The target is translation initiation factor IF-1 from Petrotoga mobilis.

Target sequence: MAKKDVVVMQGYIIEALPNANFKVKLDNGHEILAHISGRMRKNFIKILPGDRVTVEVSVYDLNKGRIVKREKVNKD

Starting nanobody (VHH), numbered sequentially along the chain: DVQLVESGGGLVQAGGSLRLSCAASGFTFSDYEMYWGRQAPGKGREWVSNIKPKSGKTYYASSVKGRFTISRDNAKNTLYLQMNNLKPEDTALYYCVKIYLGGGTKLRAVWGQGTQVTVSS

Co-folded model of the target and the binder:
Amino acid sequence: MAKKDVVVMQGYIIEALPNANFKVKLDNGHEILAHISGRMRKNFIKILPGDRVTVEVSVYDLNKGRIVKREKVNKD
Amino acid sequence: DVQLVESGGGLVQAGGSLRLSCAASGFTFSDYEMYWGRQAPGKGREWVSNIKPKSGKTYYASSVKGRFTISRDNAKNTLYLQMNNLKPEDTALYYCVKIYLGGGTKLRAVWGQGTQVTVSS
């Protein structure tokens, strides 16, 4: 199967939820539920409220997405 | 039955402007949130901008904010994207997108065929 149809968007983490899920405020004005990608989990990427993230949003349900990248945060 | 037909793309030099149009039919245009998306060569689809049906509130990707303006004319069933100060990284196939509620609470999308925008340096 070809890669699932997704739309890439950016947003901010609002809240961490159970089972590695997060509430994300997307730049398009919508709040969605997103889970962290296996790649980020394998690389031990921690996600905190306020983090800027890149999300792959499914074209089959725009309320759901997959967090694929944590953008640089000025906290170092 | 739902049709979204984009137009207005073309070749333009960096710094130039284009206005994209999307003629919509087969649904009550004024009831639906509308989006512009794009897909650059070798990349995935990217959200660009959207406009709410009732409030008319607009949203923009950070990469285009201040340069692109989304608008709609509900009397003409037409969605627009004014693109100013175009850059080579704006080169992409631009899609008009209708958002609607599918079964349950799922938000679904209908995509047009797209119109090509190519920005030369």
């Amino acid at each position: 199967m070809a890669k699932k149809d997704v739309v890439v968007m950016q947003g901010y983490i609002i809240e961490a939820l159970p089972n590695a899920n997060f509430k994300v405020k997307l730049d398009n004005g919508h709040e969605i539920l997103a889970h962290i990608s296996g790649r980020m989990r394998k690389n031990f990427i921690k996600i905190l409220p306020g983090d800027r993230v890149t999300v792959e949003v499914s074209v089959y349900d725009l309320n759901k997405g997959r967090i694929v990248k944590r953008e640089k945060v000025n906290k170092d | 039955d739902v049709q979204l037909v984009e137009s207005g793309g073309g070749l333009v030099q960096a710094g130039g402007s284009l206005r994209l149009s999307c003629a919509a039919s087969g649904f009550t245009f004024s009831d639906y949130e509308m989006y512009w998306g794009r897909q650059a060569p070798g990349k995935g689809r990217e959200w660009v901008s959207n406009i709410k049906p009732k409030s008319g509130k607009t949203y923009y990707a950070s990469s285009v904010k201040g340069r692109f303006t989304i608008s709609r004319d509900n009397a003409k069933n037409t969605l627009y994207l004014q693109m100013n100060n175009l850059k080579p990284e704006d080169t992409a196939l631009y899609y008009c997108v209708k958002i609607y509620l599918g079964g349950g609470t799922k938000l679904r999308a209908v995509w047009g065929q797209g119109t090509q925008v190519t920005v030369s340096s």

Every structure and outcome here is a computed prediction, with nothing measured in a lab.

## Candidate 1: positions 105 and 108

The binder's CDR3 takes two mutations, T to G at position 105 and R to L at position 108. T105 makes a backbone hydrogen bond to target N63, and R108 grazes target Y60 and L62. The variant is predicted to bind more strongly than the start and becomes the incumbent. G105 only brushes N63, while L108 lightly touches target V59, Y60 and L62. Leucine may suit that hydrophobic patch better, but neither mutation is tested alone.

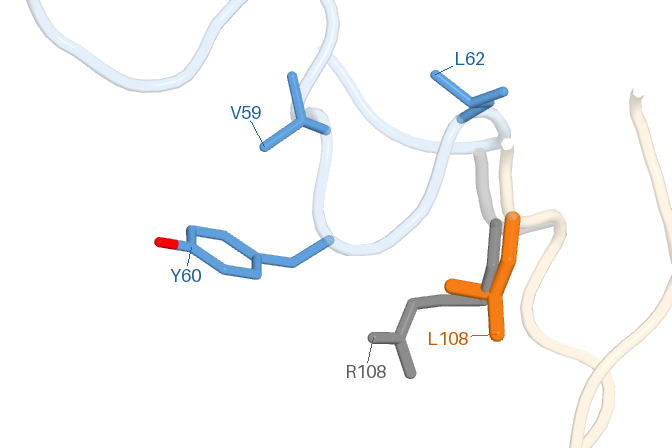
R to L at position 108, with the old side chain gray, the new one orange and target V59, Y60 and L62 blue. These views use one predicted model apiece and draw its polar contacts as dashes; some don't hold up in repeat predictions, and the text doesn't count them.

## Candidate 2: position 108

L to T at position 108 replaces the leucine beside target V59, Y60 and L62. Calculations indicate that this disfavors complex formation. T108 has no lasting target contact, although binder R45 gains packing on target V7. A small, polar, beta-branched residue seems a poorer fit here.

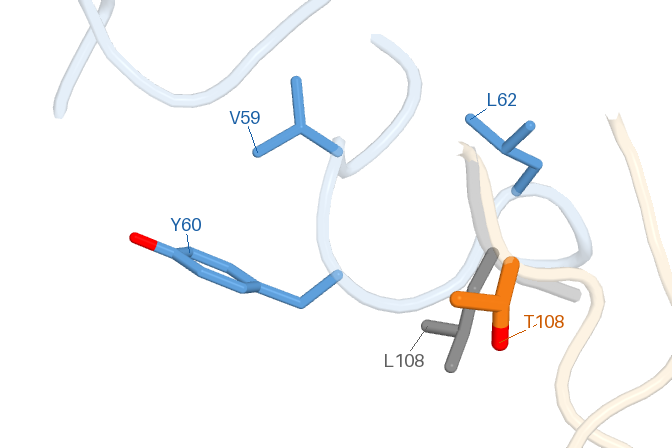
L to T at position 108, with target V59, Y60 and L62.

## Candidate 3: positions 50 and 109

N to Q at position 50 in CDR2 accompanies A to V at position 109 in CDR3. N50 packs against target N28 and hydrogen-bonds to its backbone, while A109 skims target L62. Predicted affinity sinks far below the incumbent's. No reliable bound arrangement emerges, so contacts cannot show which enlargement is responsible.

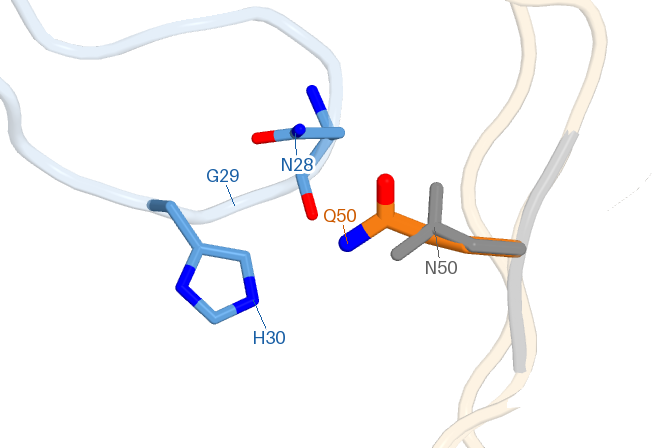
N to Q at position 50, overlaid on the incumbent's pose, with target N28, G29 and H30.

## Candidate 4: position 59

Y to T at position 59 replaces a CDR2 ring lying across target D27, N28 and G29. The modelled effect is to reduce binding sharply. T59 reaches only N28, and binder S62 loses its hydrogen bond to target Q10. The broad ring probably covers this loop as threonine cannot.

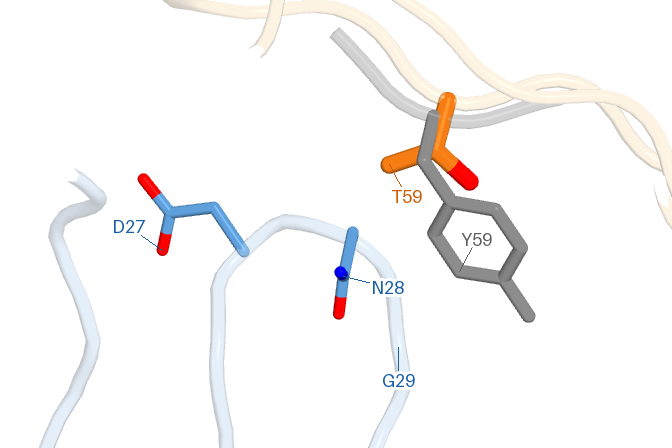
Y to T at position 59, with target D27, N28 and G29.

## Candidate 5: position 35

Y to T at position 35 changes a CDR1 residue that rests on target N28 and hydrogen-bonds to target H30. The variant is expected to gain affinity and becomes the incumbent. T35 makes no persistent target contact, and binder L107 stops packing against target N63. These losses do not explain the gain.

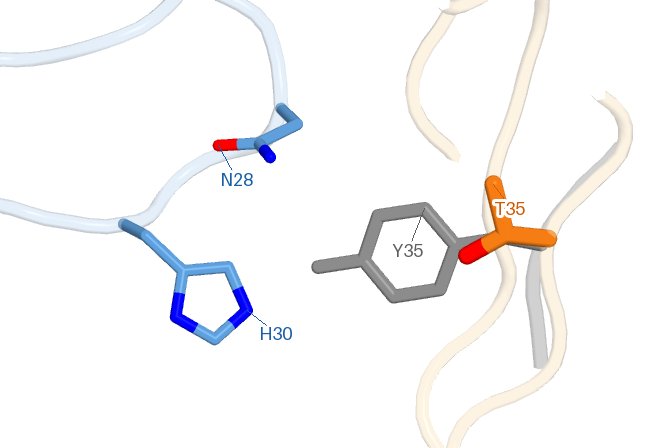
Y to T at position 35, with target N28 and H30.

## Candidate 6: position 101

L to K at position 101 alters a CDR3 residue with no consistent target contact. In the prediction, this makes the nanobody bind better, and the mutation is carried forward. K101 also stays clear of the target. Lysine may be more comfortable in solvent, but the contacts offer no explanation.

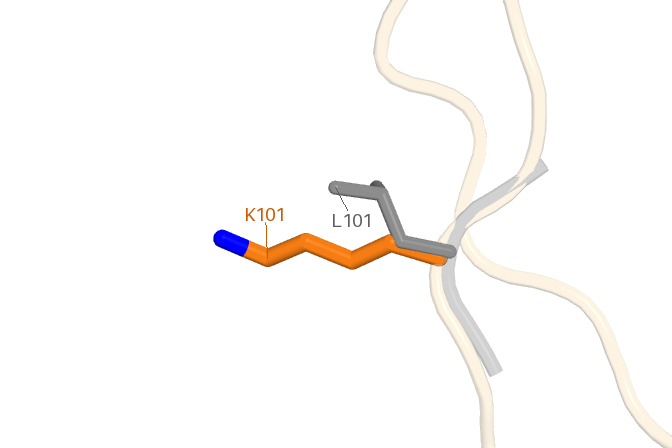
L to K at position 101, with no target residue near enough to draw.

## Candidate 7: position 109

A to Y at position 109 enlarges a side chain that just reaches target L62. The variant is predicted to bind less strongly. Y109 packs against target V7 and L62, and binder L107 and L108 gain packing on target N63 and Y60, respectively. However, binder I99 loses L62, suggesting that the ring displaces a more useful contact.

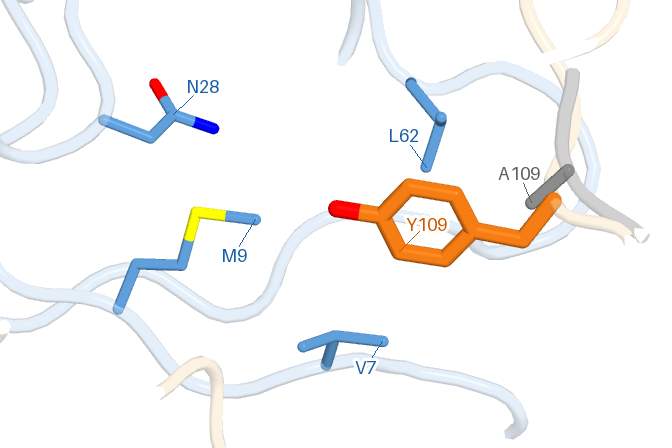
A to Y at position 109, with target V7, M9, N28 and L62.

## Candidate 8: positions 52 and 108

K to M at position 52 in CDR2 comes with L to V at position 108. K52 hydrogen-bonds to target H30, and L108 brushes target Y60 and L62. Calculations indicate that the pair strongly disfavors complex formation. M52 lies against H30 without the bond, while V108 keeps the light contacts. The missing bond is a plausible cause, though valine may contribute.

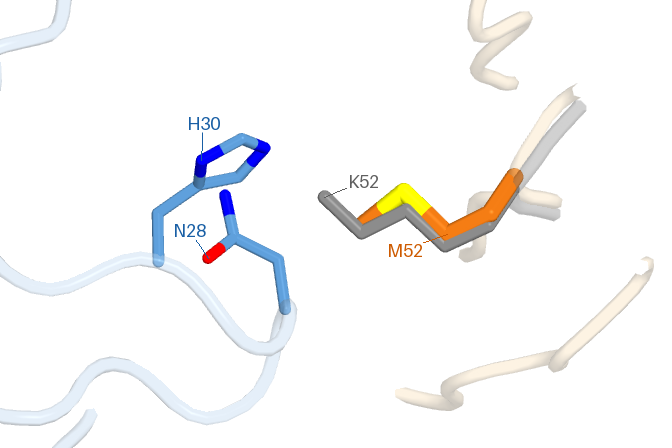
K to M at position 52, with target N28 and H30.

## Candidate 9: positions 59 and 105

This candidate combines Y to R at position 59 with G to L at position 105. In the incumbent, Y59 covers target D27, N28 and G29, and G105 now makes a backbone hydrogen bond to target N63. Computed affinity falls far below the incumbent's. R59 keeps N28 and G29 but loses D27, and L105 has no stable target contact. Either loss could matter.

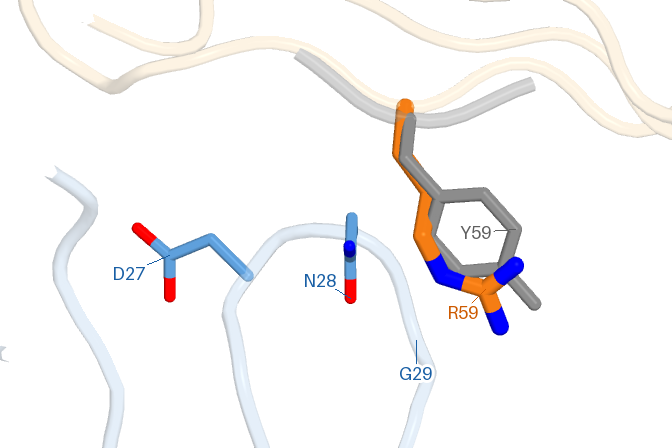
Y to R at position 59, with target D27, N28 and G29.

## Candidate 10: positions 105 and 107

G to L at position 105 is paired with L to I at position 107, also in CDR3. G105 bonds through its backbone to target N63, while L107 makes backbone hydrogen bonds to target D61 and L62 and packs against L62. The predicted effect is a large reduction in binding. L105 retains the N63 bond. I107 keeps both L62 interactions and adds packing on N63, but loses the D61 bond. Branching at 107 or losing glycine's flexibility may strain the loop.

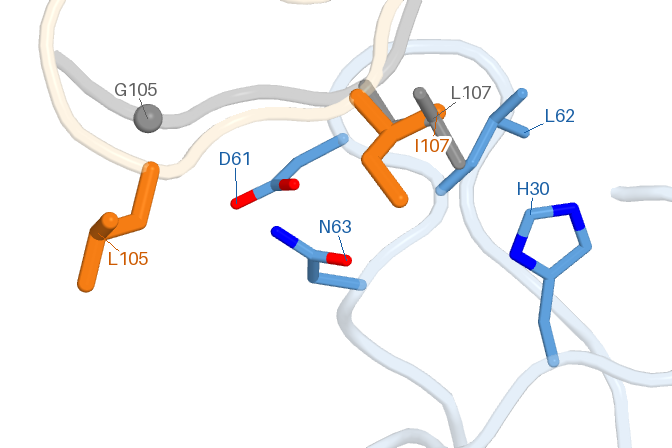
L to I at position 107 and G to L at position 105, with target H30, D61, L62 and N63.

## Candidate 11: position 50

N to L at position 50 replaces the amide bonded to the backbone of target N28. The variant is expected to lose affinity. L50 still packs against N28, but its side chain cannot hydrogen-bond. Binder E33 also loses its packing on target H30, and binder K52 its bond to that histidine, so asparagine may help align its neighbors.

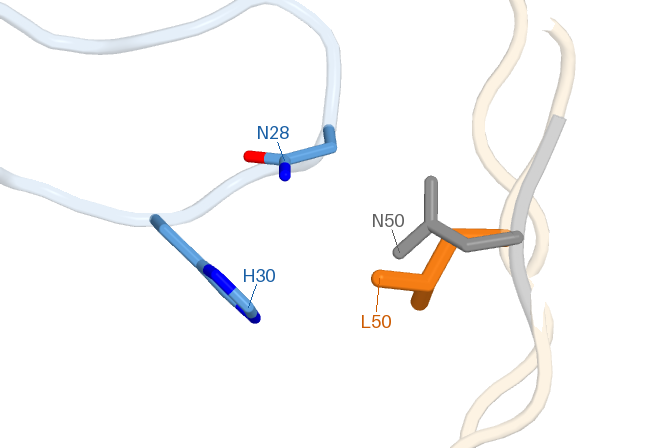
N to L at position 50, with target N28 and H30.

## Candidate 12: positions 50 and 100

N to D at position 50 joins Y to S at position 100. N50 bonds to the backbone of target N28, whereas Y100 in CDR3 has no regular target contact. As modelled, the pair makes the nanobody bind much worse. D50 keeps only its packing on N28, binder K52 picks up a bond to that backbone, and S100 stays off the target. Aspartate lacks asparagine's hydrogen-bond donor, which may explain the result, although S100 could affect loop shape.

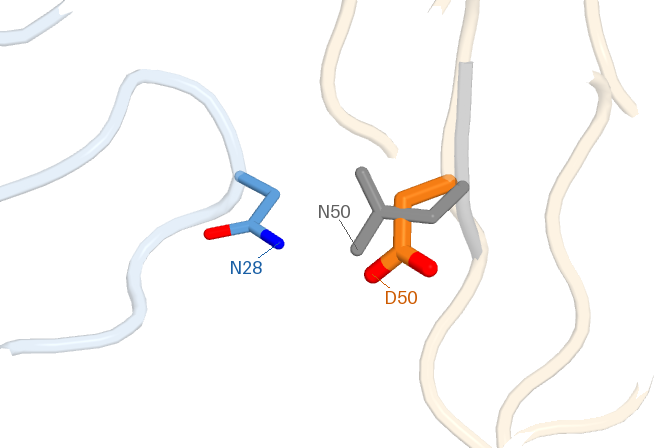
N to D at position 50, with target N28.

## Candidate 13: position 52

K to S at position 52 shortens the side chain bonded to target H30. The variant is predicted to bind far less strongly. S52 holds no target contact, and binder L107 loses its backbone bond to target D61, though binder L108 gains packing on target Y60. Serine is probably too short to reach H30.

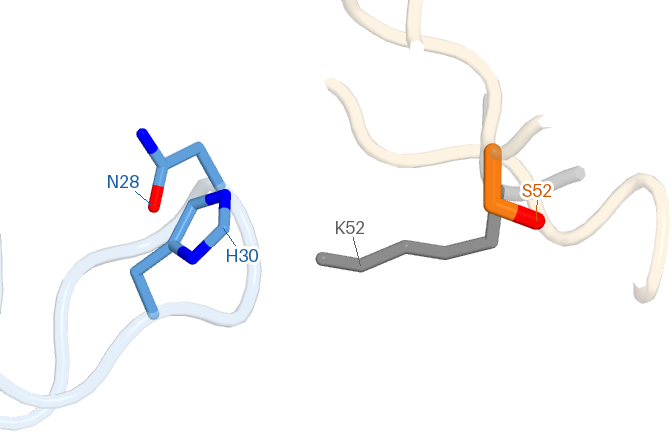
K to S at position 52, with target N28 and H30.

## Candidate 14: position 52

K to Y at position 52 puts a ring in place of the lysine bonded to target H30. Calculations indicate that this disfavors complex formation. Y52 packs against H30 and hydrogen-bonds to both H30 and the backbone of target N28, while binder L107 also meets H30. The added contacts do not explain the decline; lysine's charge or flexibility may matter.

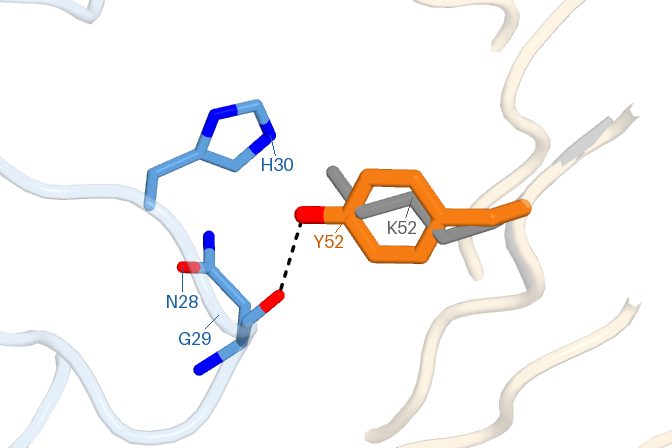
K to Y at position 52, with target N28, G29 and H30.

## Candidate 15: position 33

E to R at position 33 reverses the charge of a CDR1 residue that packs against and hydrogen-bonds to target H30. Predicted affinity drops far below the incumbent's. The complex is too uncertain to read contacts from, but the histidine may need the carboxylate as a partner.

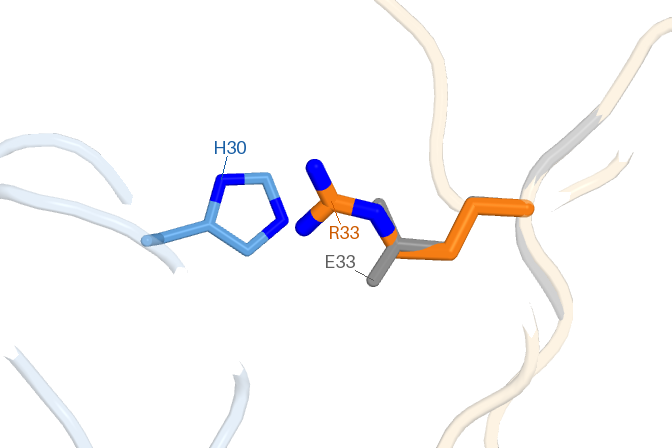
E to R at position 33, overlaid on the incumbent's pose, with target H30.

## Candidate 16: position 108

L to I at position 108 reshapes the side chain grazing target Y60 and L62. The computed effect is to reduce binding. I108 makes the same light contacts, leaving the difference unexplained. Like threonine and valine, it branches next to the backbone, which may not suit this loop.

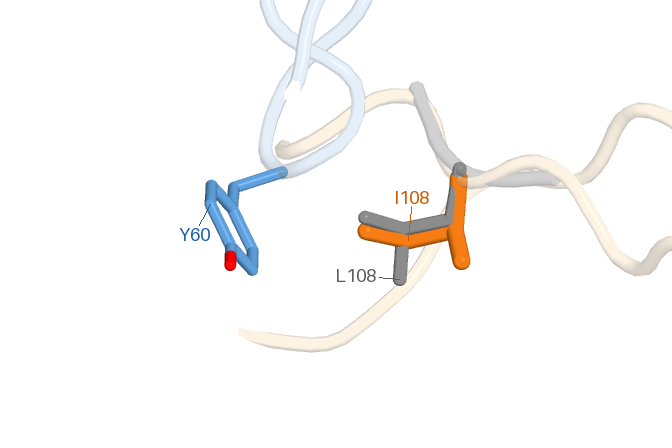
L to I at position 108, with target Y60.

## Candidate 17: position 107

L to G at position 107 changes the residue that packs against target L62 and forms backbone bonds to target D61 and L62. The variant is expected to lose a great deal of affinity. G107 merely skims target V59 and Y60. Binder G105 loses its bond to target N63 and binder K106 its packing on D61, while binder W111 gains packing on target V59. Leucine likely anchors this whole stretch of CDR3.

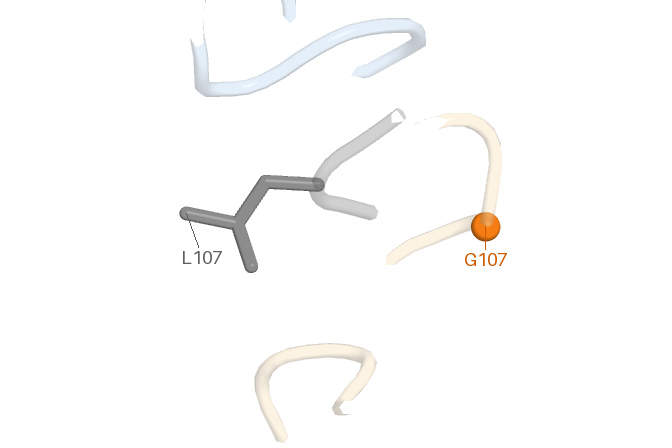
L to G at position 107, with the old binder overlaid on the new pose and no target residue near enough to draw.

## Candidate 18: position 33

E to L at position 33 substitutes a hydrophobic residue for the glutamate bonded to target H30. This is predicted to make the nanobody bind much worse, and no dependable pose results. As with arginine, removal of the carboxylate is a likely cause.

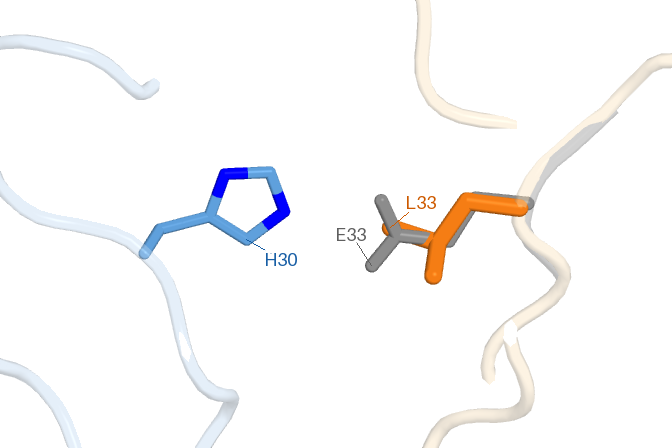
E to L at position 33, overlaid on the incumbent's pose, with target H30.

## Candidate 19: positions 33 and 52

E to L at position 33 and K to T at position 52 change both hydrogen-bond partners of target H30. The variant is predicted to bind far less strongly and cannot be placed on the target with confidence. L33 alone has that effect, so the contribution of T52 is unknown.

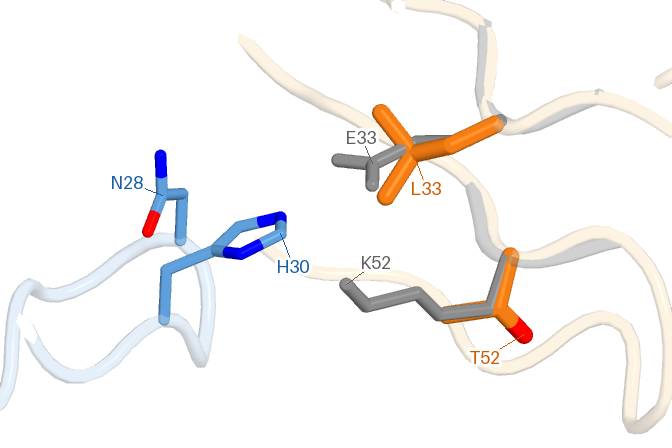
E to L at position 33 and K to T at position 52, overlaid on the incumbent's pose, with target N28 and H30.

## The best design and what the target favors

Candidate 6 is the best overall, with predicted binding far better than the start. It carries Y to T at position 35, L to K at position 101, T to G at position 105 and R to L at position 108.

Final sequence: DVQLVESGGGLVQAGGSLRLSCAASGFTFSDYEMTWGRQAPGKGREWVSNIKPKSGKTYYASSVKGRFTISRDNAKNTLYLQMNNLKPEDTALYYCVKIYKGGGGKLLAVWGQGTQVTVSS

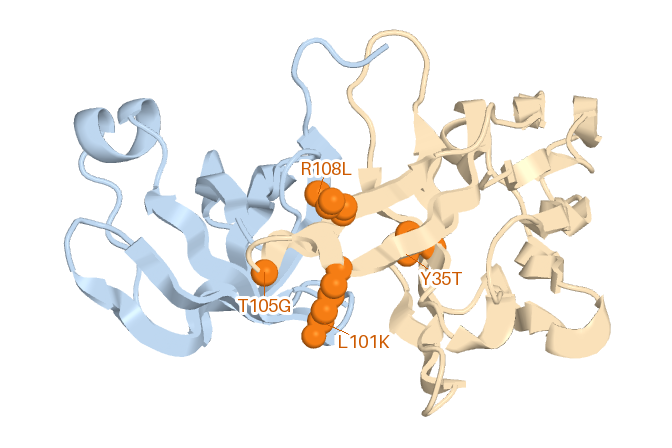
The final complex, with the target pale blue, the binder pale orange and side chains that differ from the start as orange spheres.

Around target residues 27 to 30, the predictions favor specific polar partners on the binder. E33 and K52 hydrogen-bond to target H30, N50 bonds to the backbone of target N28, and the aromatic Y59 covers the loop.

At target residues 61 to 63, they favor backbone hydrogen bonds from binder G105 and L107, with binder I99 and L107 against target L62 and binder K106 against target D61. The framework completes the confidently modelled interface, though its contact residues are untested by mutation: R45 and W47 pair with the backbone of target V8, W47 packs against target M9, D27 and N28, S62 bonds to target Q10, and W111 rests on target V7.

At the binder's periphery, the predictions prefer threonine at 35, lysine at 101, leucine at 108 and a small alanine at 109. They argue against beta-branching at 108, bulk at 109, shrinking Y59 or L107, and replacing E33, N50 or K52, even when the replacement makes more contacts.